Q: How does a nanobody grip a helical surface where acidic side chains surround a small greasy patch? That is the problem posed by this ATP cone domain-containing protein from Eubacteriales.

The target: MEKIIKRDGSIERFSKAKIEDAVYKSTINSENGIDKKLGKEIAKKVEEIFKSKQKVLTVEEIQDLVEVLLMESDRKDVAKHYIEKKELV

The starting nanobody: QVQLQESGGGLVQAGGSLRLSCAASGRTSSLSYMGWFRQAPGKEREFVATVLLLFDFTVYADFVKGRFTLSRDNAKNMVYLQMNSLKPEDTAVYYCGASNRFRGVRLGEGYNYWGQGTQVTVSS

Computed backbone of the complex, before any changes:
Amino acid sequence: MEKIIKRDGSIERFSKAKIEDAVYKSTINSENGIDKKLGKEIAKKVEEIFKSKQKVLTVEEIQDLVEVLLMESDRKDVAKHYIEKKELV
Amino acid sequence: QVQLQESGGGLVQAGGSLRLSCAASGRTSSLSYMGWFRQAPGKEREFVATVLLLFDFTVYADFVKGRFTLSRDNAKNMVYLQMNSLKPEDTAVYYCGASNRFRGVRLGEGYNYWGQGTQVTVSS
Repeated sequence: MEKIIKRDGSIERFSKAKIEDAVYKSTINSENGIDKKLGKEIAKKVEEIFKSKQKVLTVEEIQDLVEVLLMESDRKDVAKHYIEKKELV
Repeated sequence: QVQLQESGGGLVQAGGSLRLSCAASGRTSSLSYMGWFRQAPGKEREFVATVLLLFDFTVYADFVKGRFTLSRDNAKNMVYLQMNSLKPEDTAVYYCGASNRFRGVRLGEGYNYWGQGTQVTVSS
């Protein structure tokens, strides 16, 4: 089970569900509408990449990865809102 | 305390290729992003490509359309921009940028370090 370092220095288990929720919330106010599938796809990709790194990542590193994946998708409007609301912790 | 030095610019005919290099020195271990921007005379600086260094994940501007490839050599702290199928519209000063941590990677905001630029001129 992969682990992350939170802003306060504590260690917590990686949670796909938190990423899914954060991305979903970012779709709610976005110009191209609400999308529940996007968060699942992003979280899956983050988990795959995280497992391949074989190291503990910080919340900020996970947030940067989510931002880049959103910018590569067709939902750049969601990326903008996600950048403004990075709340995984 | 990161210094960036671009090289590889020059004059090339349309359809030609150039490879830009950016050498990073100093406290490079804390960098999160390195990338390329360009600025033509009378225009705003424009995002070209960047790499999220920890994950080796690259983002390109839409106008690139597969013509440019960003790559890197971690051992030498080098980032390269291979530019193929060059058009006169690609004429600009190309800047290397790097950042410790920032937002809005495609907009140039939050990039902490910039090189001096290298001129690319594409003749028709």

A: Its loops must cover the patch without stranding charges away from water. The structures here are modelled, and every effect comes from comparing predicted interfaces, not from measurement. Numbering is sequential along each chain, and the parent is the best design so far.

Q: In the binder's CDR3, Arg101 rests on target Glu60 and forms a salt bridge with Asp64. Would R101Y be preferred over the parent?

A: No, the parent is predicted to bind better, and stays. The variant has no reliable placement, perhaps because tyrosine cannot replace the charge pairing.

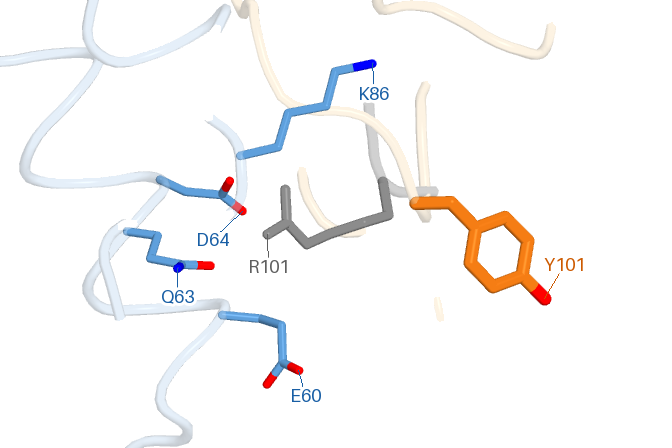
R101Y near target Glu60, Asp64 and Lys86, with the old side chain gray, the new one orange and target residues blue. Only one of the repeated predictions is pictured each time, with dashes for its possible hydrogen bonds; the text counts only contacts that most of the models share.

Q: Phe57 in CDR2 lies against target Val68 and Leu69, while Gly104 in CDR3 grazes Glu67 and Ile83. What happens with F57Y and G104R together?

A: Predicted binding increases, and both swaps carry forward. Tyr57 adds contacts with target Ile49 and Glu72, hydrogen-bonding to the latter, while Arg104 only brushes Glu87. Binder Tyr33 also gains a hydrogen bond to target Asp64's backbone. Tyrosine plausibly suits the patch's acidic rim, but neither swap is isolated.

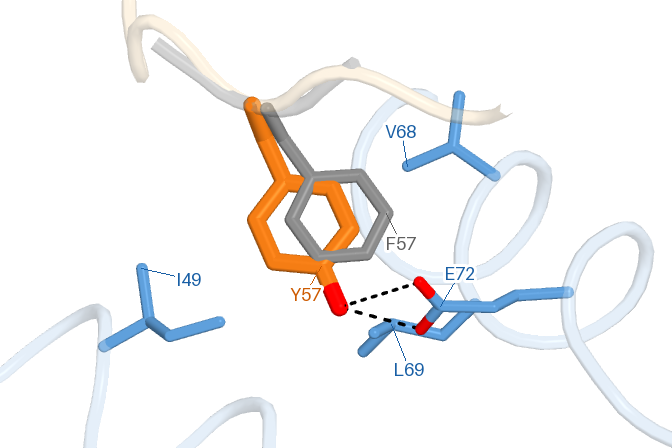
F57Y beside target Ile49, Val68, Leu69 and Glu72.

Q: That Tyr33, in CDR1, also packs against target Asp64 and Val68 and hydrogen-bonds to Glu67. Would Y33A compromise the hold?

A: Yes, the modelled hold weakens, so the parent stays. Alanine makes no lasting contact, the binder shifts, and its Leu52 leaves target Asp64 and Leu65. The ring probably steadies this arrangement.

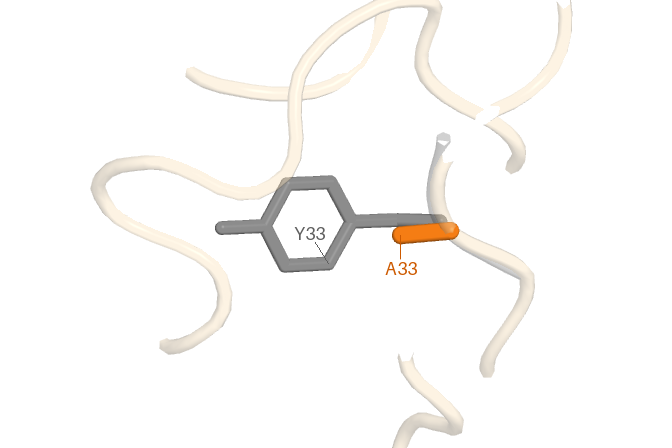
Y33A, with the old binder overlaid on the new pose and no target residue near enough to draw.

Q: Arg103 in CDR3 just skims target Gln63. How does R103Y compare with the parent?

A: It is predicted to bind worse and is dropped. No dependable pose emerges, which so faint a contact does not explain.

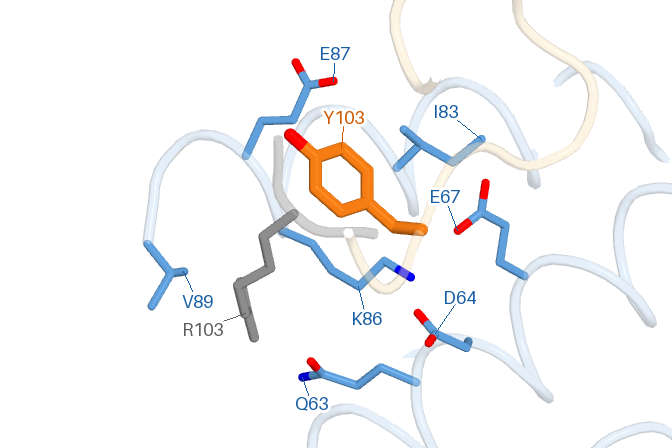
R103Y overlaid on the earlier pose, near target Gln63, Asp64 and Glu87.

Q: Suppose R103Q comes with S32P, at a CDR1 serine that grazes target Asp64. Does that at least equal the parent?

A: No, it falls short in the prediction and is dropped, again without a trustworthy pose. Lost positive charge near an acidic surface could matter, as could proline's constraint on the loop.

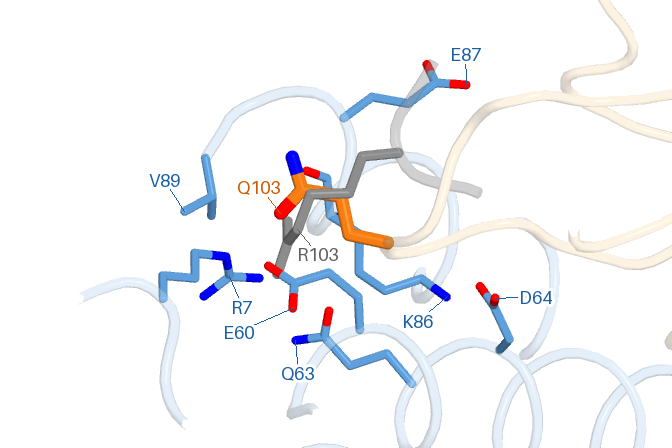
R103Q overlaid on the earlier pose, near target Gln63, Asp64 and Glu87.

Q: Phe102 in CDR3 has no lasting target contact. Will the target be held less tightly after F102L?

A: No, about equally tightly in the model, and the parent stays. Leucine makes no steady contact either, so this position seems to contribute little in this pose.

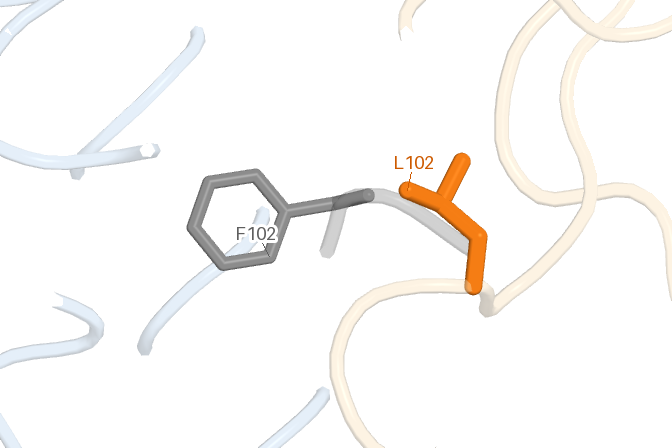
F102L, with the old binder overlaid on the new pose and no target residue near enough to draw.

Q: Leu52 in CDR2 nestles against target Asp64, Leu65 and Val68. Would L52I be preferred?

A: No, the parent is predicted to bind far better, and remains. The variant finds no convincing pose. Isoleucine is equally large but branches nearer the backbone, suggesting that exact shape matters here.

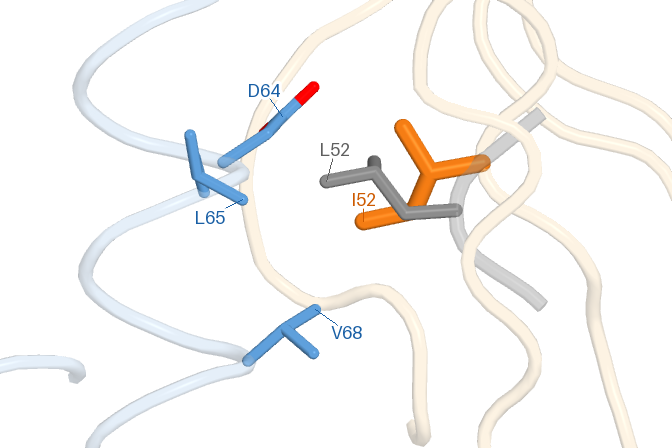
L52I beside target Asp64, Leu65 and Val68.

Q: Phe55, also in CDR2, touches target Ile49, Lys53, Leu57, Glu61 and Leu65. What does F55V do?

A: Predicted binding increases, making this the parent. Val55 retains target Leu57, Glu61 and Leu65, and its backbone hydrogen-bonds to Lys53. The smaller side chain may let the binder reseat: its Tyr57 reaches target Leu65, Phe102 meets Glu60, and Arg103 makes a backbone hydrogen bond with Asp64, although Tyr33 loses its hydrogen bonds.

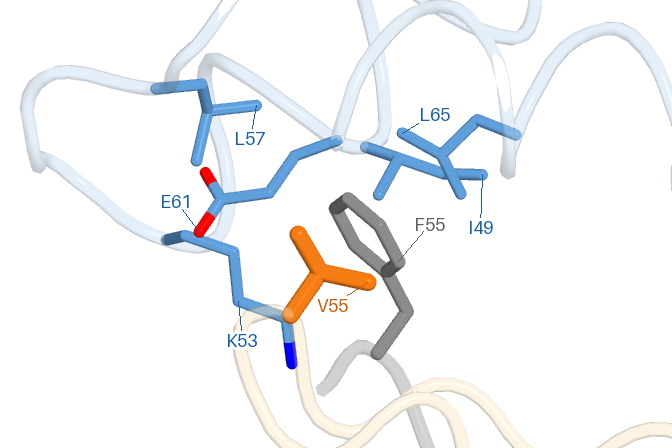
F55V among target Ile49, Lys53, Leu57, Glu61 and Leu65.

Q: Ser99 in CDR3 makes no steady contact. Would S99R compromise the hold?

A: Yes, it likely would, so the parent stays. Arg99 forms salt bridges with target Glu67 and Glu87 but sits near positive Lys86. The pose shifts, pulling binder Tyr57 off target Leu65 and Val68. The lost packing probably outweighs the new charge pairs.

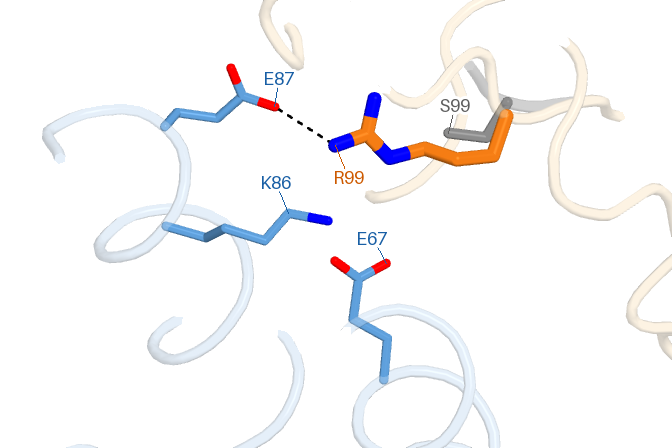
S99R near target Glu67, Lys86 and Glu87, with the old binder overlaid on the new pose.

Q: Arg106 in CDR3 leans on target Met71. How does R106L compare?

A: It is predicted to bind better and becomes the parent. Leucine keeps that contact, presumably suiting a nonpolar methionine better than a charged side chain does. Binder Tyr57, Val59 and Val105 gain packing against target Leu69, Glu72 and Asp64, respectively.

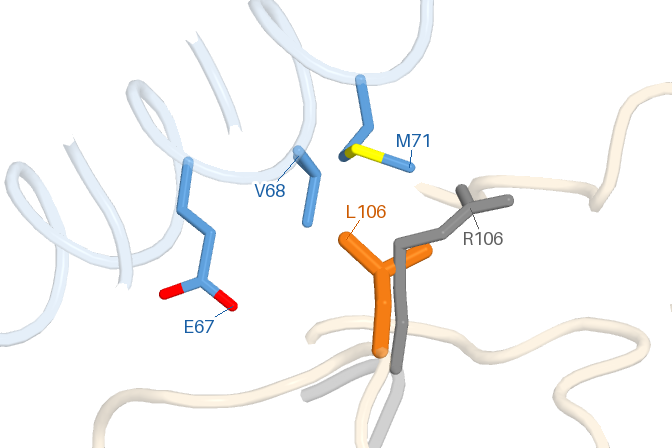
R106L near target Glu67, Val68 and Met71.

Q: Ser99 still has no steady partner. Does S99R on this parent clear the bar?

A: No, it falls far short in the prediction and is dropped. Arg99 pairs with target Glu67, but the binder shifts and its Tyr57 loses target Val68 and Glu72. Both attempts disturb Tyr57, suggesting that accommodating arginine here costs packing elsewhere.

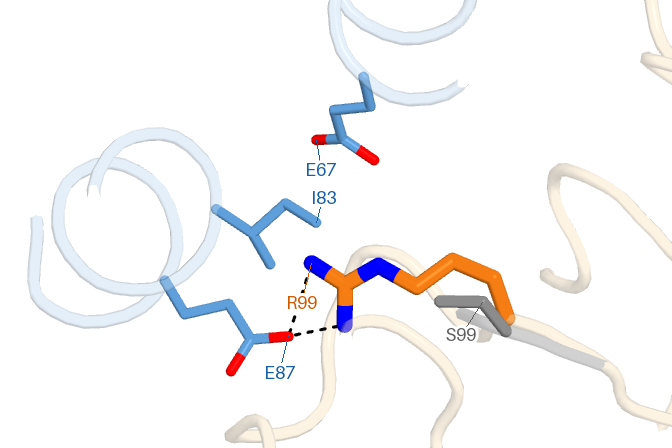
S99R near target Glu67, Ile83 and Glu87, with the old binder overlaid on the new pose.

Q: Arg104 now makes a backbone hydrogen bond with target Glu67, and Leu106 covers Met71. Is the target held less tightly after R104F with L106N?

A: Yes, much less tightly in the model, so the parent stays. Phe104 keeps the bond and meets target Ile83, but Asn106 scarcely reaches Glu67 and Met71. A short polar side chain may cover methionine poorly, though losing arginine's charge could also contribute.

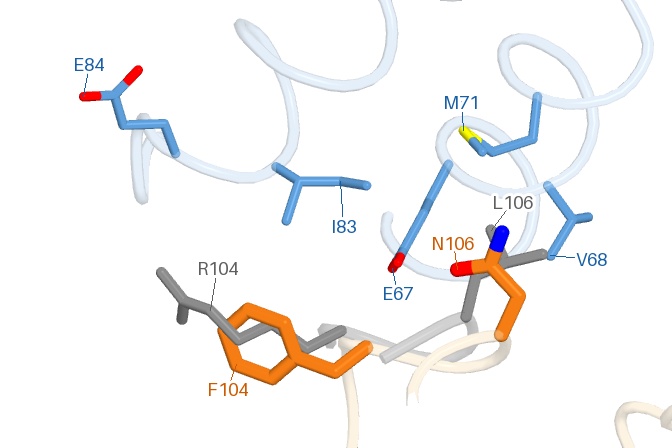
R104F and L106N near target Glu67, Met71 and Ile83.

Q: Leu54 in CDR2 touches target Glu61 and makes a backbone hydrogen bond with Lys55, while Leu107 in CDR3 brushes Ile83. Would L54V with L107Q be preferred?

A: Yes, the pair is predicted to bind better and carries forward. Both positions keep their contacts, and binder Arg104 gains packing on target Ile83. So small a change leaves the gain largely unexplained.

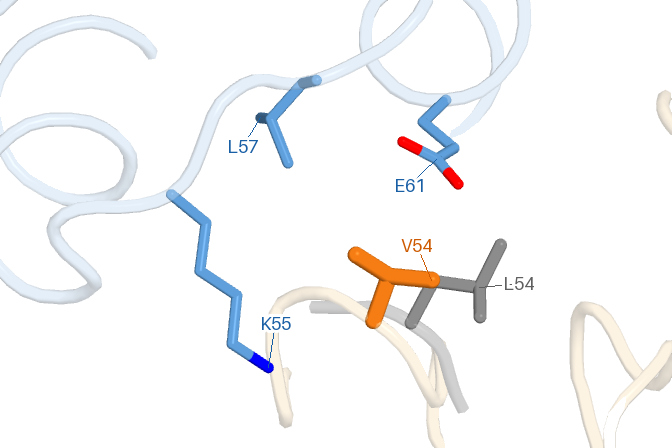
L54V beside target Lys55, Leu57 and Glu61.

Q: Tyr57 spans target Ile49, Leu65, Val68 and Leu69 and hydrogen-bonds to Glu72, while Phe102 rests on Glu60 and Asp64. What happens with Y57F and F102N?

A: Predicted binding drops sharply, and the parent stays. Phe57 keeps the nonpolar contacts but loses target Glu72, and Asn102 only skims its former partners. The missing hydroxyl and the missing ring are both plausible causes.

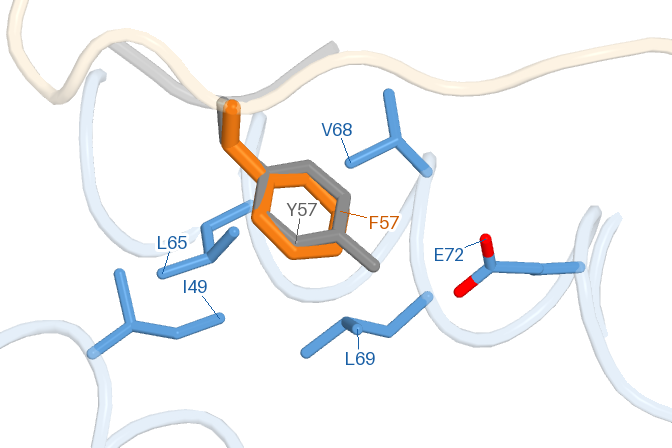
Y57F beside target Ile49, Leu65, Val68, Leu69 and Glu72.

Q: Tyr33 now merely grazes target Asp64, while Arg103 has its backbone bond with Asp64 and packs on Glu87. Would Y33A with R103S compromise the hold?

A: Yes, severely in the prediction, so both are dropped. Ala33 has no steady contact, Ser103 makes only glancing ones, and binder Val105 leaves target Glu67 and Val68. CDR3 may lose support, but the blame cannot be divided.

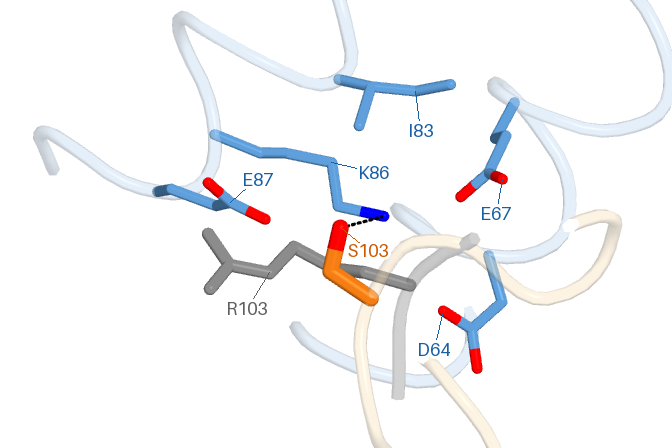
R103S near target Asp64, Glu67, Lys86 and Glu87.

Q: Leu52 still sits on target Asp64, Leu65 and Val68, and Phe102 on Glu60 and Asp64. How does L52Y with F102N compare?

A: It is predicted to bind far worse and is dropped. Tyr52 hydrogen-bonds to target Glu61's backbone and keeps Leu65, but gives up Asp64 and Val68. Asn102 retains only Asp64. The ring may fit leucine's space poorly, although F102N could share responsibility.

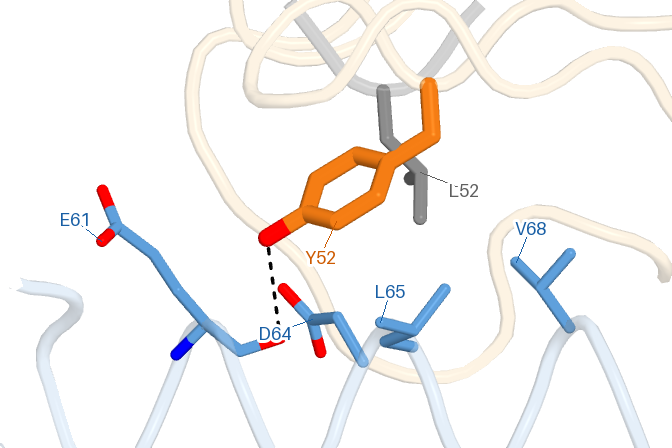
L52Y beside target Glu61, Asp64, Leu65 and Val68.

Q: Tyr57 covers the patch and bonds to target Glu72, while Arg104 has its backbone bond with Glu67 and touches Ile83. Does Y57N with R104P match the parent?

A: No, it is predicted to fall far short, with no credible pose. Asparagine probably covers too little, and proline, lacking a backbone NH, may disrupt the bond to target Glu67. Either could be responsible.

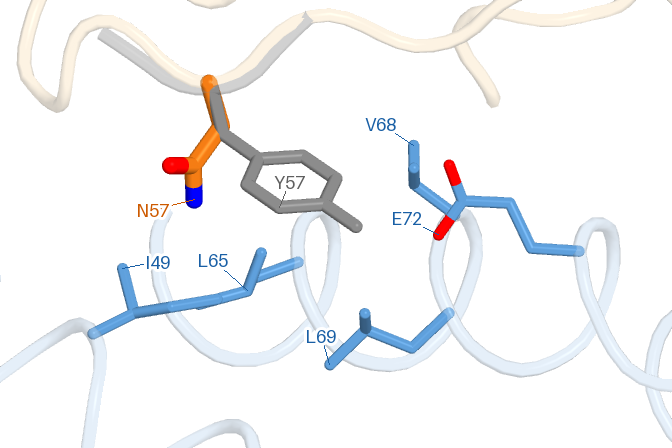
Y57N overlaid on the earlier pose, near target Ile49, Leu65, Val68, Leu69 and Glu72.

Q: Which design comes out best?

A: The one carrying L54V, F55V, F57Y, G104R, R106L and L107Q. It has a confidently modelled interface and is predicted to bind far better than the start.

Its sequence: QVQLQESGGGLVQAGGSLRLSCAASGRTSSLSYMGWFRQAPGKEREFVATVLLVVDYTVYADFVKGRFTLSRDNAKNMVYLQMNSLKPEDTAVYYCGASNRFRRVLQGEGYNYWGQGTQVTVSS

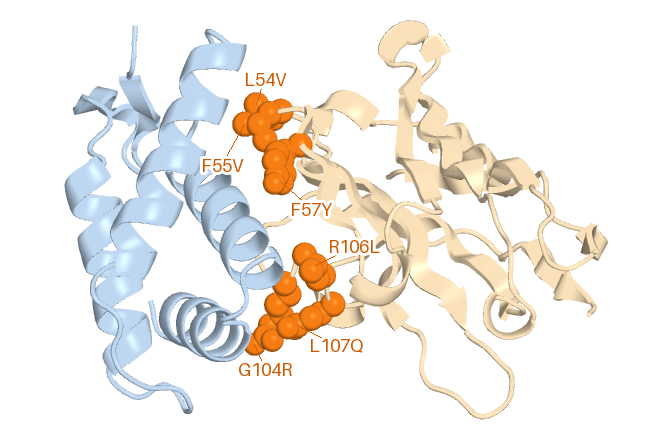
The final complex, target pale blue and binder pale orange, with side chains that differ from the start as orange spheres.

Q: What does this target want from a binder?

A: The predictions favor well-fitted nonpolar cover for target Leu65, Val68 and Met71. On the binder, that means leucine at 52 and 106, valine at 59 and 105, and a tyrosine at 57 whose hydroxyl can reach target Glu72. Compact valine beats phenylalanine at 55, and Phe102 rests on target Glu60 and Asp64.

Around that core, binder positions 54 and 55 make backbone hydrogen bonds with target Lys55 and Lys53, and 103 to 105 with Asp64 and Glu67. Binder Asp56 and framework Asp62 form salt bridges with target Lys53 and Lys76.

The predictions also favor keeping binder Tyr33, Arg101 and Arg103. They argue against reshaping Leu52 and, less certainly because those swaps come in pairs, against asparagine at 57, 102 or 106 and proline at 32 or 104. Arginine at 99 is disfavored too: even on this acidic surface, a new salt bridge appears not to repay the packing it displaces.